# Minibinder design against a Hyphomicrobiales CheW-like domain-containing protein

Target sequence: MDSVSSLLVFVVTINGETFGLPIEHVRTVFRVIDVTPVPLAPPYVVGLINLRGKILTAVSLRQRLGLPTDTVNNAFAVCLKYEDEDFALIVDTVRDVVEVREADRLPASPHIADARAQLTLSIYRQGETLLPVLDIAKTVLAGTAAQAA

Starting binder sequence: RRRRRRVREASPDDLDDDEVPNEYTLELYRDENGRYRIVHFYATVQRNGEWEEYRFPASAFGELASRRLAQ

Backbone model:
């Protein structure tokens, strides 16, 4: 049995910083056009999106990370599937798919003071940079991450 | 008789620089070891009021996403 020594992650950016999404959850990437607001939802839930008849809960990664909200429309959403539910994770940009290796995984998070540490599944070294890989459940589900602000 | 939908095999060079797809869909394959691999991805582009679907190798994804950012 060959142990899993690597995995693919889908790379996105928020505020110029890069994050990885485990590829197994990623389905579709699309431009955000029409979002139906949900007035009583948590702030990081920006509303609902109807994508070809599929209703997606739209989650703002920027707000989930506790970053300042820009009123400029986010250009992209990544459709994620988690436990038979569909979400649209709103990001600033999408980049590419990269392979990360377990050998490049860093030990225990050295900085756990902010929301990105709370949402991070693992961190991988990519050359001279770090790539935090997000925990999809904590990122898209309410009440699992610290509400830092 | 239903006509089969046309899916064109393509590379990023088959699109003009200002032709940004509205949607990308990943075609994933889970092998016997449980690893996920991207085999292809599909993108749709609207031309002359009609949607055309293209099938790209996974290696083209980064370039196409960059075009969307440049626009």
């Amino acid at each position: 049995m060959d142990s899993v020594s690597s995995l693919l992650v889908f790379v996105v950016t928020i505020n110029g910083e890069t994050f990885g999404l485990p590829i197994e959850h990623v389905r579709t990437v699309f431009r955000v056009i029409d979002v139906t607001p949900v007035p009583l939802a948590p702030p990081y839930v920006v509303g609902l999106i109807n994508l070809r008849g599929k209703i997606l809960t739209a989650v703002s990664l920027r707000q989930r990370l506790g970053l300042p909200t820009d009123t400029v429309n986010n250009a992209f959403a990544v459709c994620l599937k988690y436990e038979d539910e569909d979400f649209a994770l709103i990001v600033d940009t999408v980049r590419d798919v990269v392979e990360v290796r377990e050998a490049d995984r860093l030990p225990a998070s050295p900085h756990i003071a902010d929301a990105r540490a709370q949402l991070t599944l693992s961190i991988y070294r990519q050359g001279e940079t770090l790539l935090p890989v997000l925990d999809i459940a904590k990122t898209v589900l309410a009440g699992t991450a610290a509400q830092a602000a | 008789r239903r006509r089969r939908r046309r899916v064109r095999e393509a590379s990023p060079d088959d699109l003009d620089d200002d032709e940004v797809p509205n949607e990308y869909t990943l075609e994933l394959y889970r092998d016997e070891n449980g690893r996920y691999r991207i085999v292809h991805f599909y993108a749709t582009v609207q031309r002359n009021g009609e949607w055309e679907e293209y099938r790209f190798p996974a290696s083209a994804f980064g370039e196409l996403a960059s075009r969307r950012l440049a626009q």

The structures and binding effects described here were a computer model's best guesses, not measurements.

## The binder's second strand

Flag on L26F: predicted affinity was essentially unchanged. Binder L26 lay against target V26 and formed a backbone hydrogen bond with target R27. Phenylalanine kept both and also reached target F10 and V97, but binder Y24 lost its packing against target V29, which may have offset the gain. The starting binder remained the template, the best design so far and the basis for the next substitution.

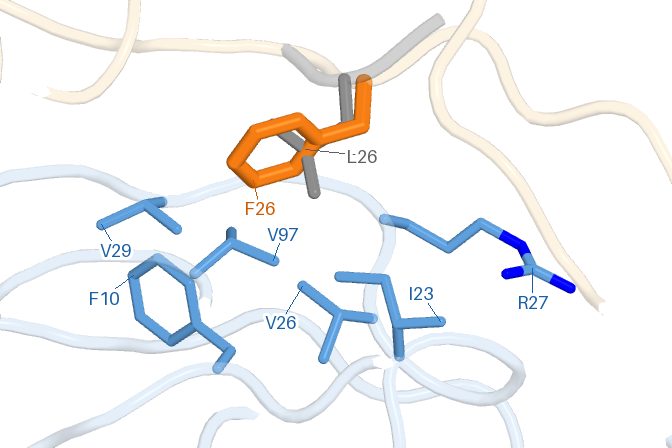
L26F near target F10, V26, R27 and V97, with the old side chain in gray, the new one in orange and target residues in blue. Dashes in these pictures mark polar contacts in a single prediction; a bond that most other predictions lack is treated as absent in the text.

Versus the template, the Y24L design was probably an equally good binder, and it was not kept. Leucine preserved the backbone hydrogen bond to target V29 but lost the tyrosine's packing against that residue. Binder L69 also parted from target T93. The main-chain pairing seemed to matter more here than the ring.

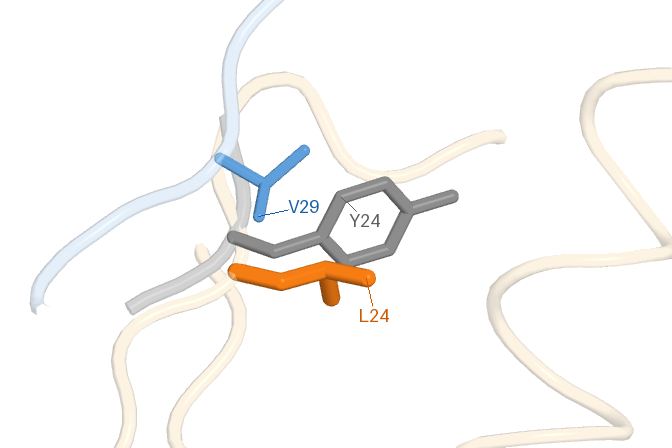
Y24L beside target V29.

## The helix and its neighbours

The A65G substitution was predicted to spare affinity, leaving the template as it was. Binder A65, in the helix, rested on target V94, whereas glycine made no lasting contact. The methyl group apparently contributed little.

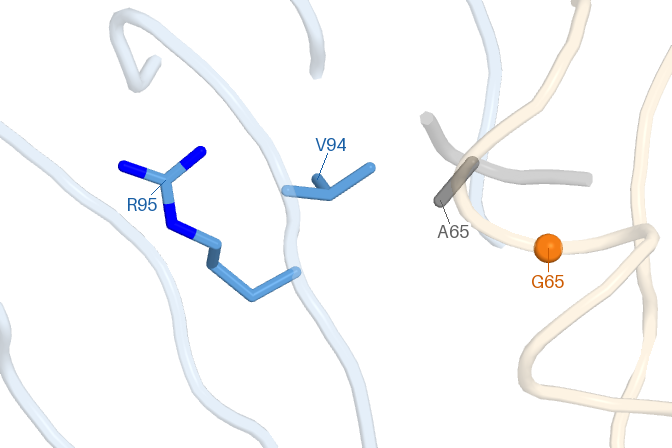
A65G with target V94 and R95.

Flag on Y36L with F61L: a possible no-op for affinity, and neither was retained. On the binder's third strand, L36 kept the tyrosine's contact with target E24 and added target I23. In the helix, L61 met target F10 and D96 as phenylalanine had, while binder L69 lost target F76 and T93. Leucine seemed able to supply enough nonpolar surface in place of both rings, though opposing effects could have cancelled.

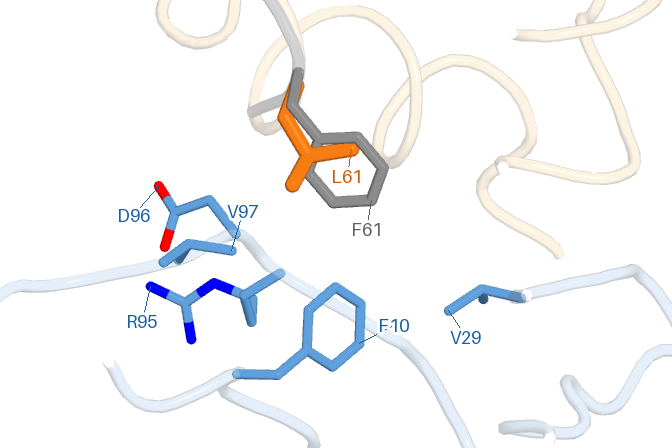
F61L with target F10, V29, D96 and V97.

## Along the paired strand

Versus the template, the design combining E23R and L69Y was probably the weaker binder and was dropped. Binder E23 had lain against target T28 and F30 and formed a salt bridge with target R52, while binder L69, in a loop, had touched target F76 and T93. The new design could not be placed reliably on the target. An arginine facing R52 could have been repelled, but the bulkier tyrosine could also have been responsible.

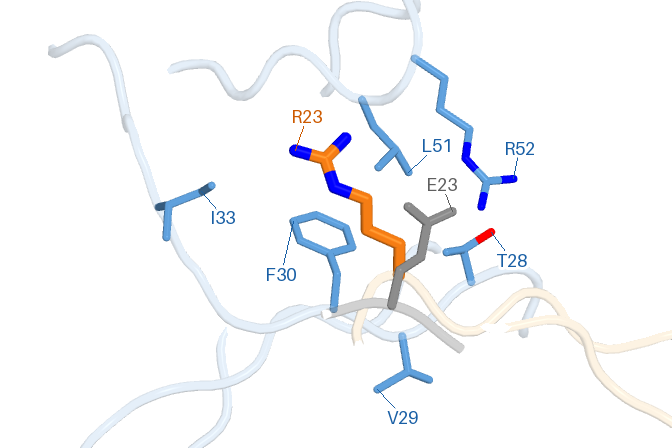
E23R near target T28, F30 and R52.

The Y24F and T25E substitutions together boosted predicted affinity, and this design became the template. Binder F24 retained both the backbone hydrogen bond and the packing with target V29, so the hydroxyl looked dispensable. Binder E25 gave up the threonine's hydrogen bond to target T28 and only grazed target R27. A negative charge might have suited this arginine-rich edge, but the contacts did not explain the gain, and neither substitution was tested alone.

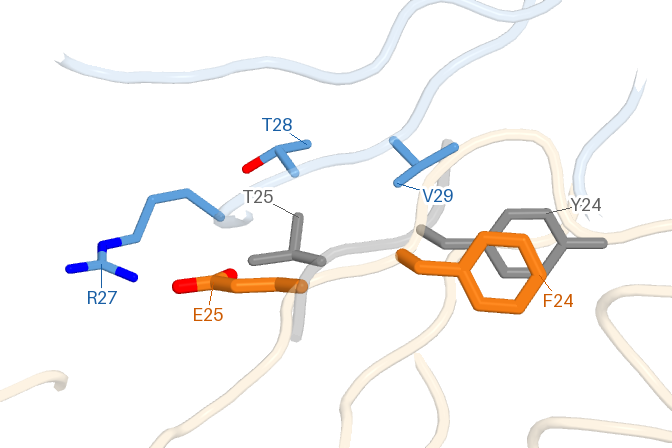
Y24F and T25E alongside target R27, T28 and V29.

Flag on L28F: a possible large loss of affinity, so leucine stayed. Binder L28 had nestled against I23 and E24 in a target helix. With phenylalanine, no dependable binding arrangement emerged. The site may have been too tight for a broad, rigid ring.

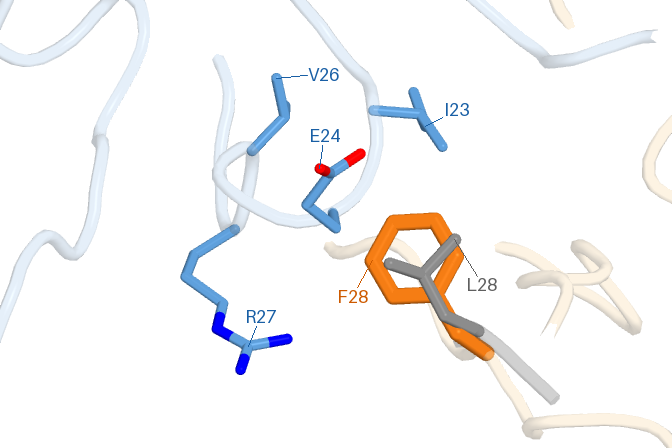
L28F near target I23, E24, V26 and R27.

## The helix facing target V94 to D96

Versus the template, the A65V design was expected to bind more weakly and was set aside. Binder A65 had only brushed target V94 and R95, and with valine the binder's placement became uncertain. Since glycine had been tolerated, a plausible reading was that this position had little room for a branched side chain. Valine also suits helices less well than alanine.

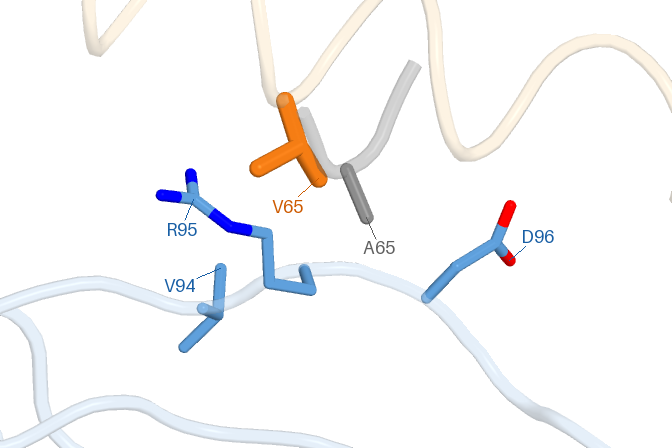
A65V with target V94, R95 and D96.

The G62I substitution severely compromised predicted affinity and was discarded. Binder G62 had sat just within reach of target R95 and D96, and the isoleucine design had no convincing docked structure. Glycine probably let the helix approach closely, where a large branched group would have wedged it away.

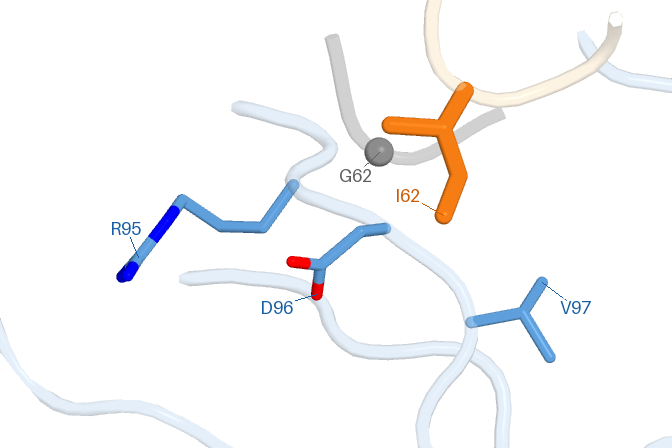
G62I facing target R95, D96 and V97.

## Across the strands and helix

Flag on E23I: a possible affinity gain, making this design the new template. Binder E23 had contacted target T28 and F30 and paired with the charge of target R52. Isoleucine instead leaned on F30 and R52, while binder E25 took over the salt bridge and binder T44 gained a hydrogen bond to R52. The benefit likely came from setting a nonpolar, strand-favoring residue against F30 while neighbours satisfied the arginine. It may therefore have depended on the earlier T25E.

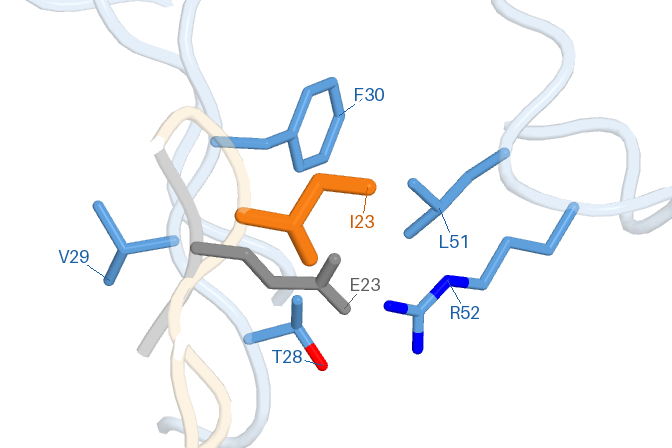
E23I with target T28, F30, L51 and R52.

Versus the template, the R35T design was probably a far weaker binder, so arginine was retained. Binder R35, on the third strand, had made only glancing contact with target S5 and S6, yet threonine left the complex without a reliable predicted arrangement. Those light contacts did not account for so large an effect. The arginine's reach or positive charge may have mattered.

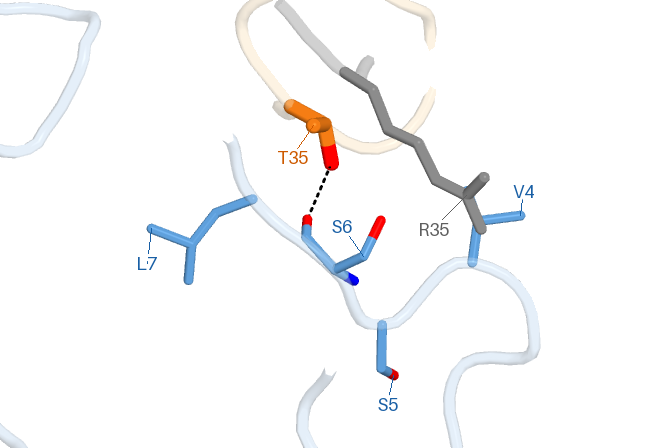
R35T near target V4, S5 and S6.

The R37F and F61W substitutions together lowered predicted affinity and were not carried forward. Binder position 37 skimmed target L8 with either side chain. Binder W61 kept the phenylalanine's packing with target F10, V94 and D96, added V29 and V97, and hydrogen-bonded to the backbone of R95. Binder L69 also gained target F76.

However, binder P21 lost its backbone hydrogen bond to target R31, binder F24 its packing with target V29, and binder Y36 its contact with target I23. The larger ring may have displaced its neighbours, although its effect could not be separated from that of R37F.

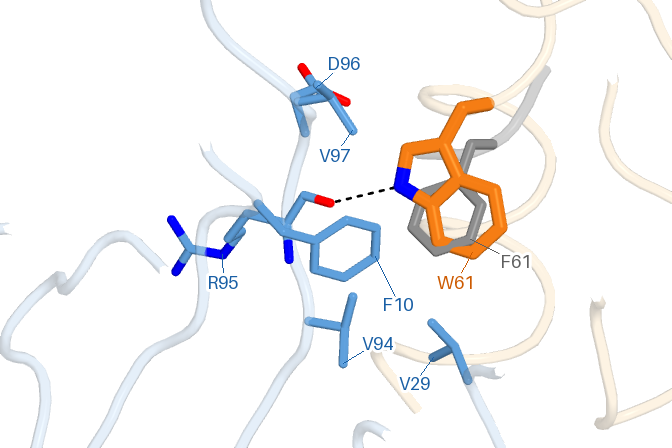
F61W among target F10, V29, V94, R95, D96 and V97.

Flag on G62A: no clear change in predicted affinity, and the template kept its glycine. Binder A62 settled against target D96, where glycine had only lightly met R95 and D96. Taken with G62I, this suggested room for a methyl group but not for a bulky branch.

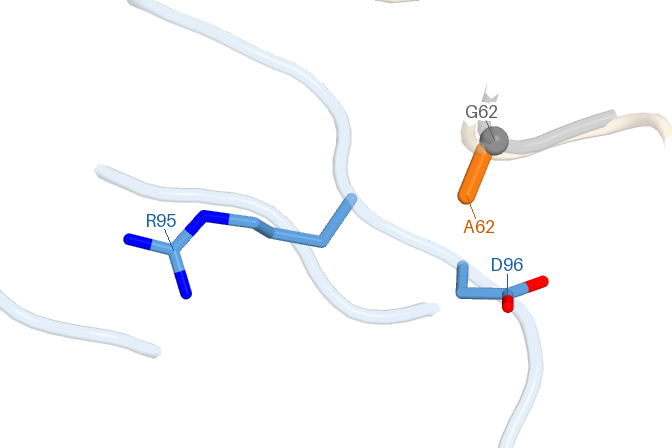
G62A next to target R95 and D96.

## Around target R31

Versus the template, the N22Q design was probably the stronger binder, and it became the template. Binder N22 had both packed against target R31 and hydrogen-bonded to it, backbone to backbone. Glutamine kept only the hydrogen bond, so added contact was not the explanation. Its greater tendency to adopt a strand conformation may have steadied the pairing.

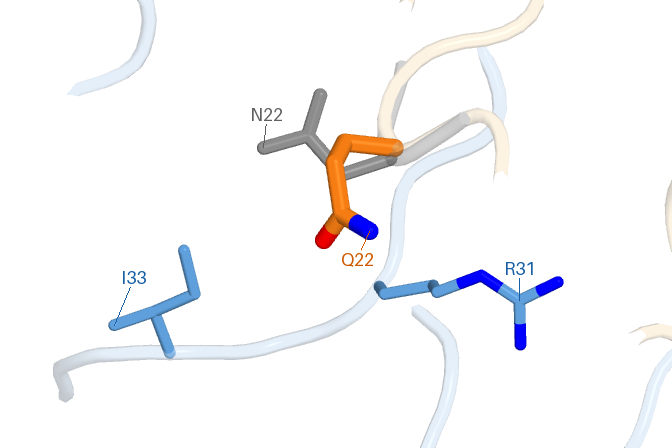
N22Q beside target R31 and I33.

The A65S substitution reduced predicted affinity and was left out. In this template the backbone of binder A65 hydrogen-bonded to target R31. Serine preserved that bond, but binder E25 lost its salt bridge with target R52, a distant change with no obvious cause. Given the glycine and valine results, anything larger than alanine may have crowded this spot.

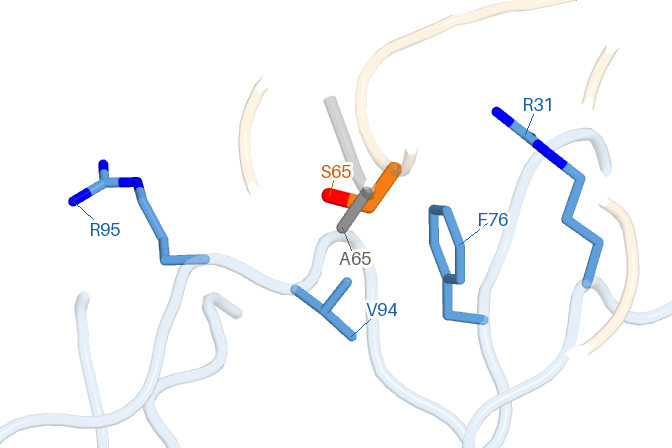
A65S with target R31, F76, V94 and R95.

## The end of the sheet

Flag on I38V: predicted affinity stayed about level, and the template stood. Binder I38, in a loop, bridged target I23 and V97, whereas the shorter valine reached only I23. Binder L26 also lost target F10, and binder R68 moved near the like-charged target R31. These seemingly unfavorable changes had little net effect, suggesting some slack in this hydrophobic patch.

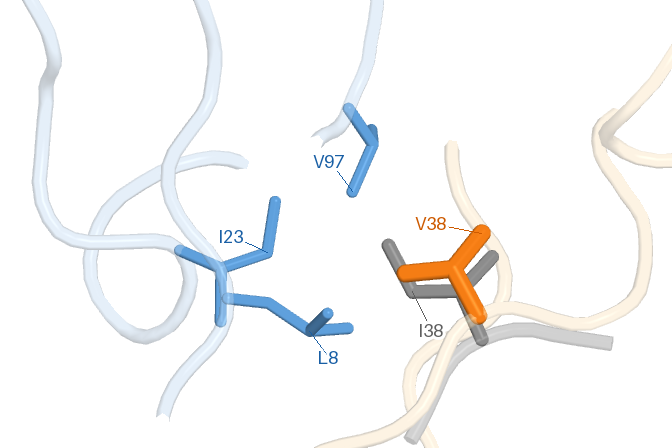
I38V near target L8, I23 and V97.

Versus the template, the R30E design was expected to bind about equally well and was not adopted. Neither arginine nor glutamate at binder position 30 held a persistent contact with the target, which probably explained why reversing the charge mattered so little.

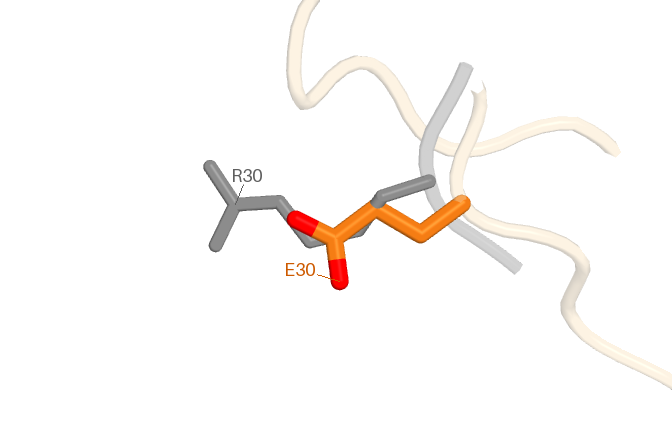
R30E, with no target residue close enough to be drawn.

## What the predictions favored

The best design overall carried N22Q, E23I, Y24F and T25E. It was predicted to bind far more strongly than the starting binder, with a confidently modelled interface.

Final binder sequence: RRRRRRVREASPDDLDDDEVPQIFELELYRDENGRYRIVHFYATVQRNGEWEEYRFPASAFGELASRRLAQ

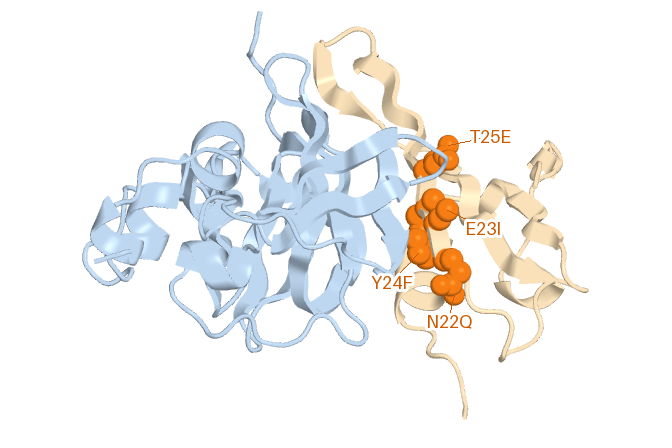
The final complex, with the target in pale blue, the binder in pale orange and side chains that differ from the start as orange spheres.

The predictions favored a binder strand whose backbone at positions 22, 24 and 26 paired with target R31, V29 and R27. Along it, they preferred glutamine at 22 and a nonpolar residue at 23, where isoleucine met target F30, L51 and R52. Binder E25 and T44 supplied polar partners for R52. Target R31 also hydrogen-bonded to the backbones of binder P21, L64, A65 and R67.

Hydrophobic side chains at binder positions 24, 26, 28, 36, 38 and 61 covered target F10, I23, V26, V29, V94 and V97. Most tolerated modest changes in size, but position 28 favored leucine over phenylalanine. Binder position 35 favored arginine, which in the final model hydrogen-bonded to target S6 and formed a salt bridge with target E99. Helix positions 62 and 65 did best with glycine or alanine.

The predictions argued against larger side chains at those helix positions, a ring at 28 and threonine at 35. They also disfavored E23R with L69Y and R37F with F61W, though only as pairs. Extra contacts at one position did not ensure better predicted binding when others were lost nearby.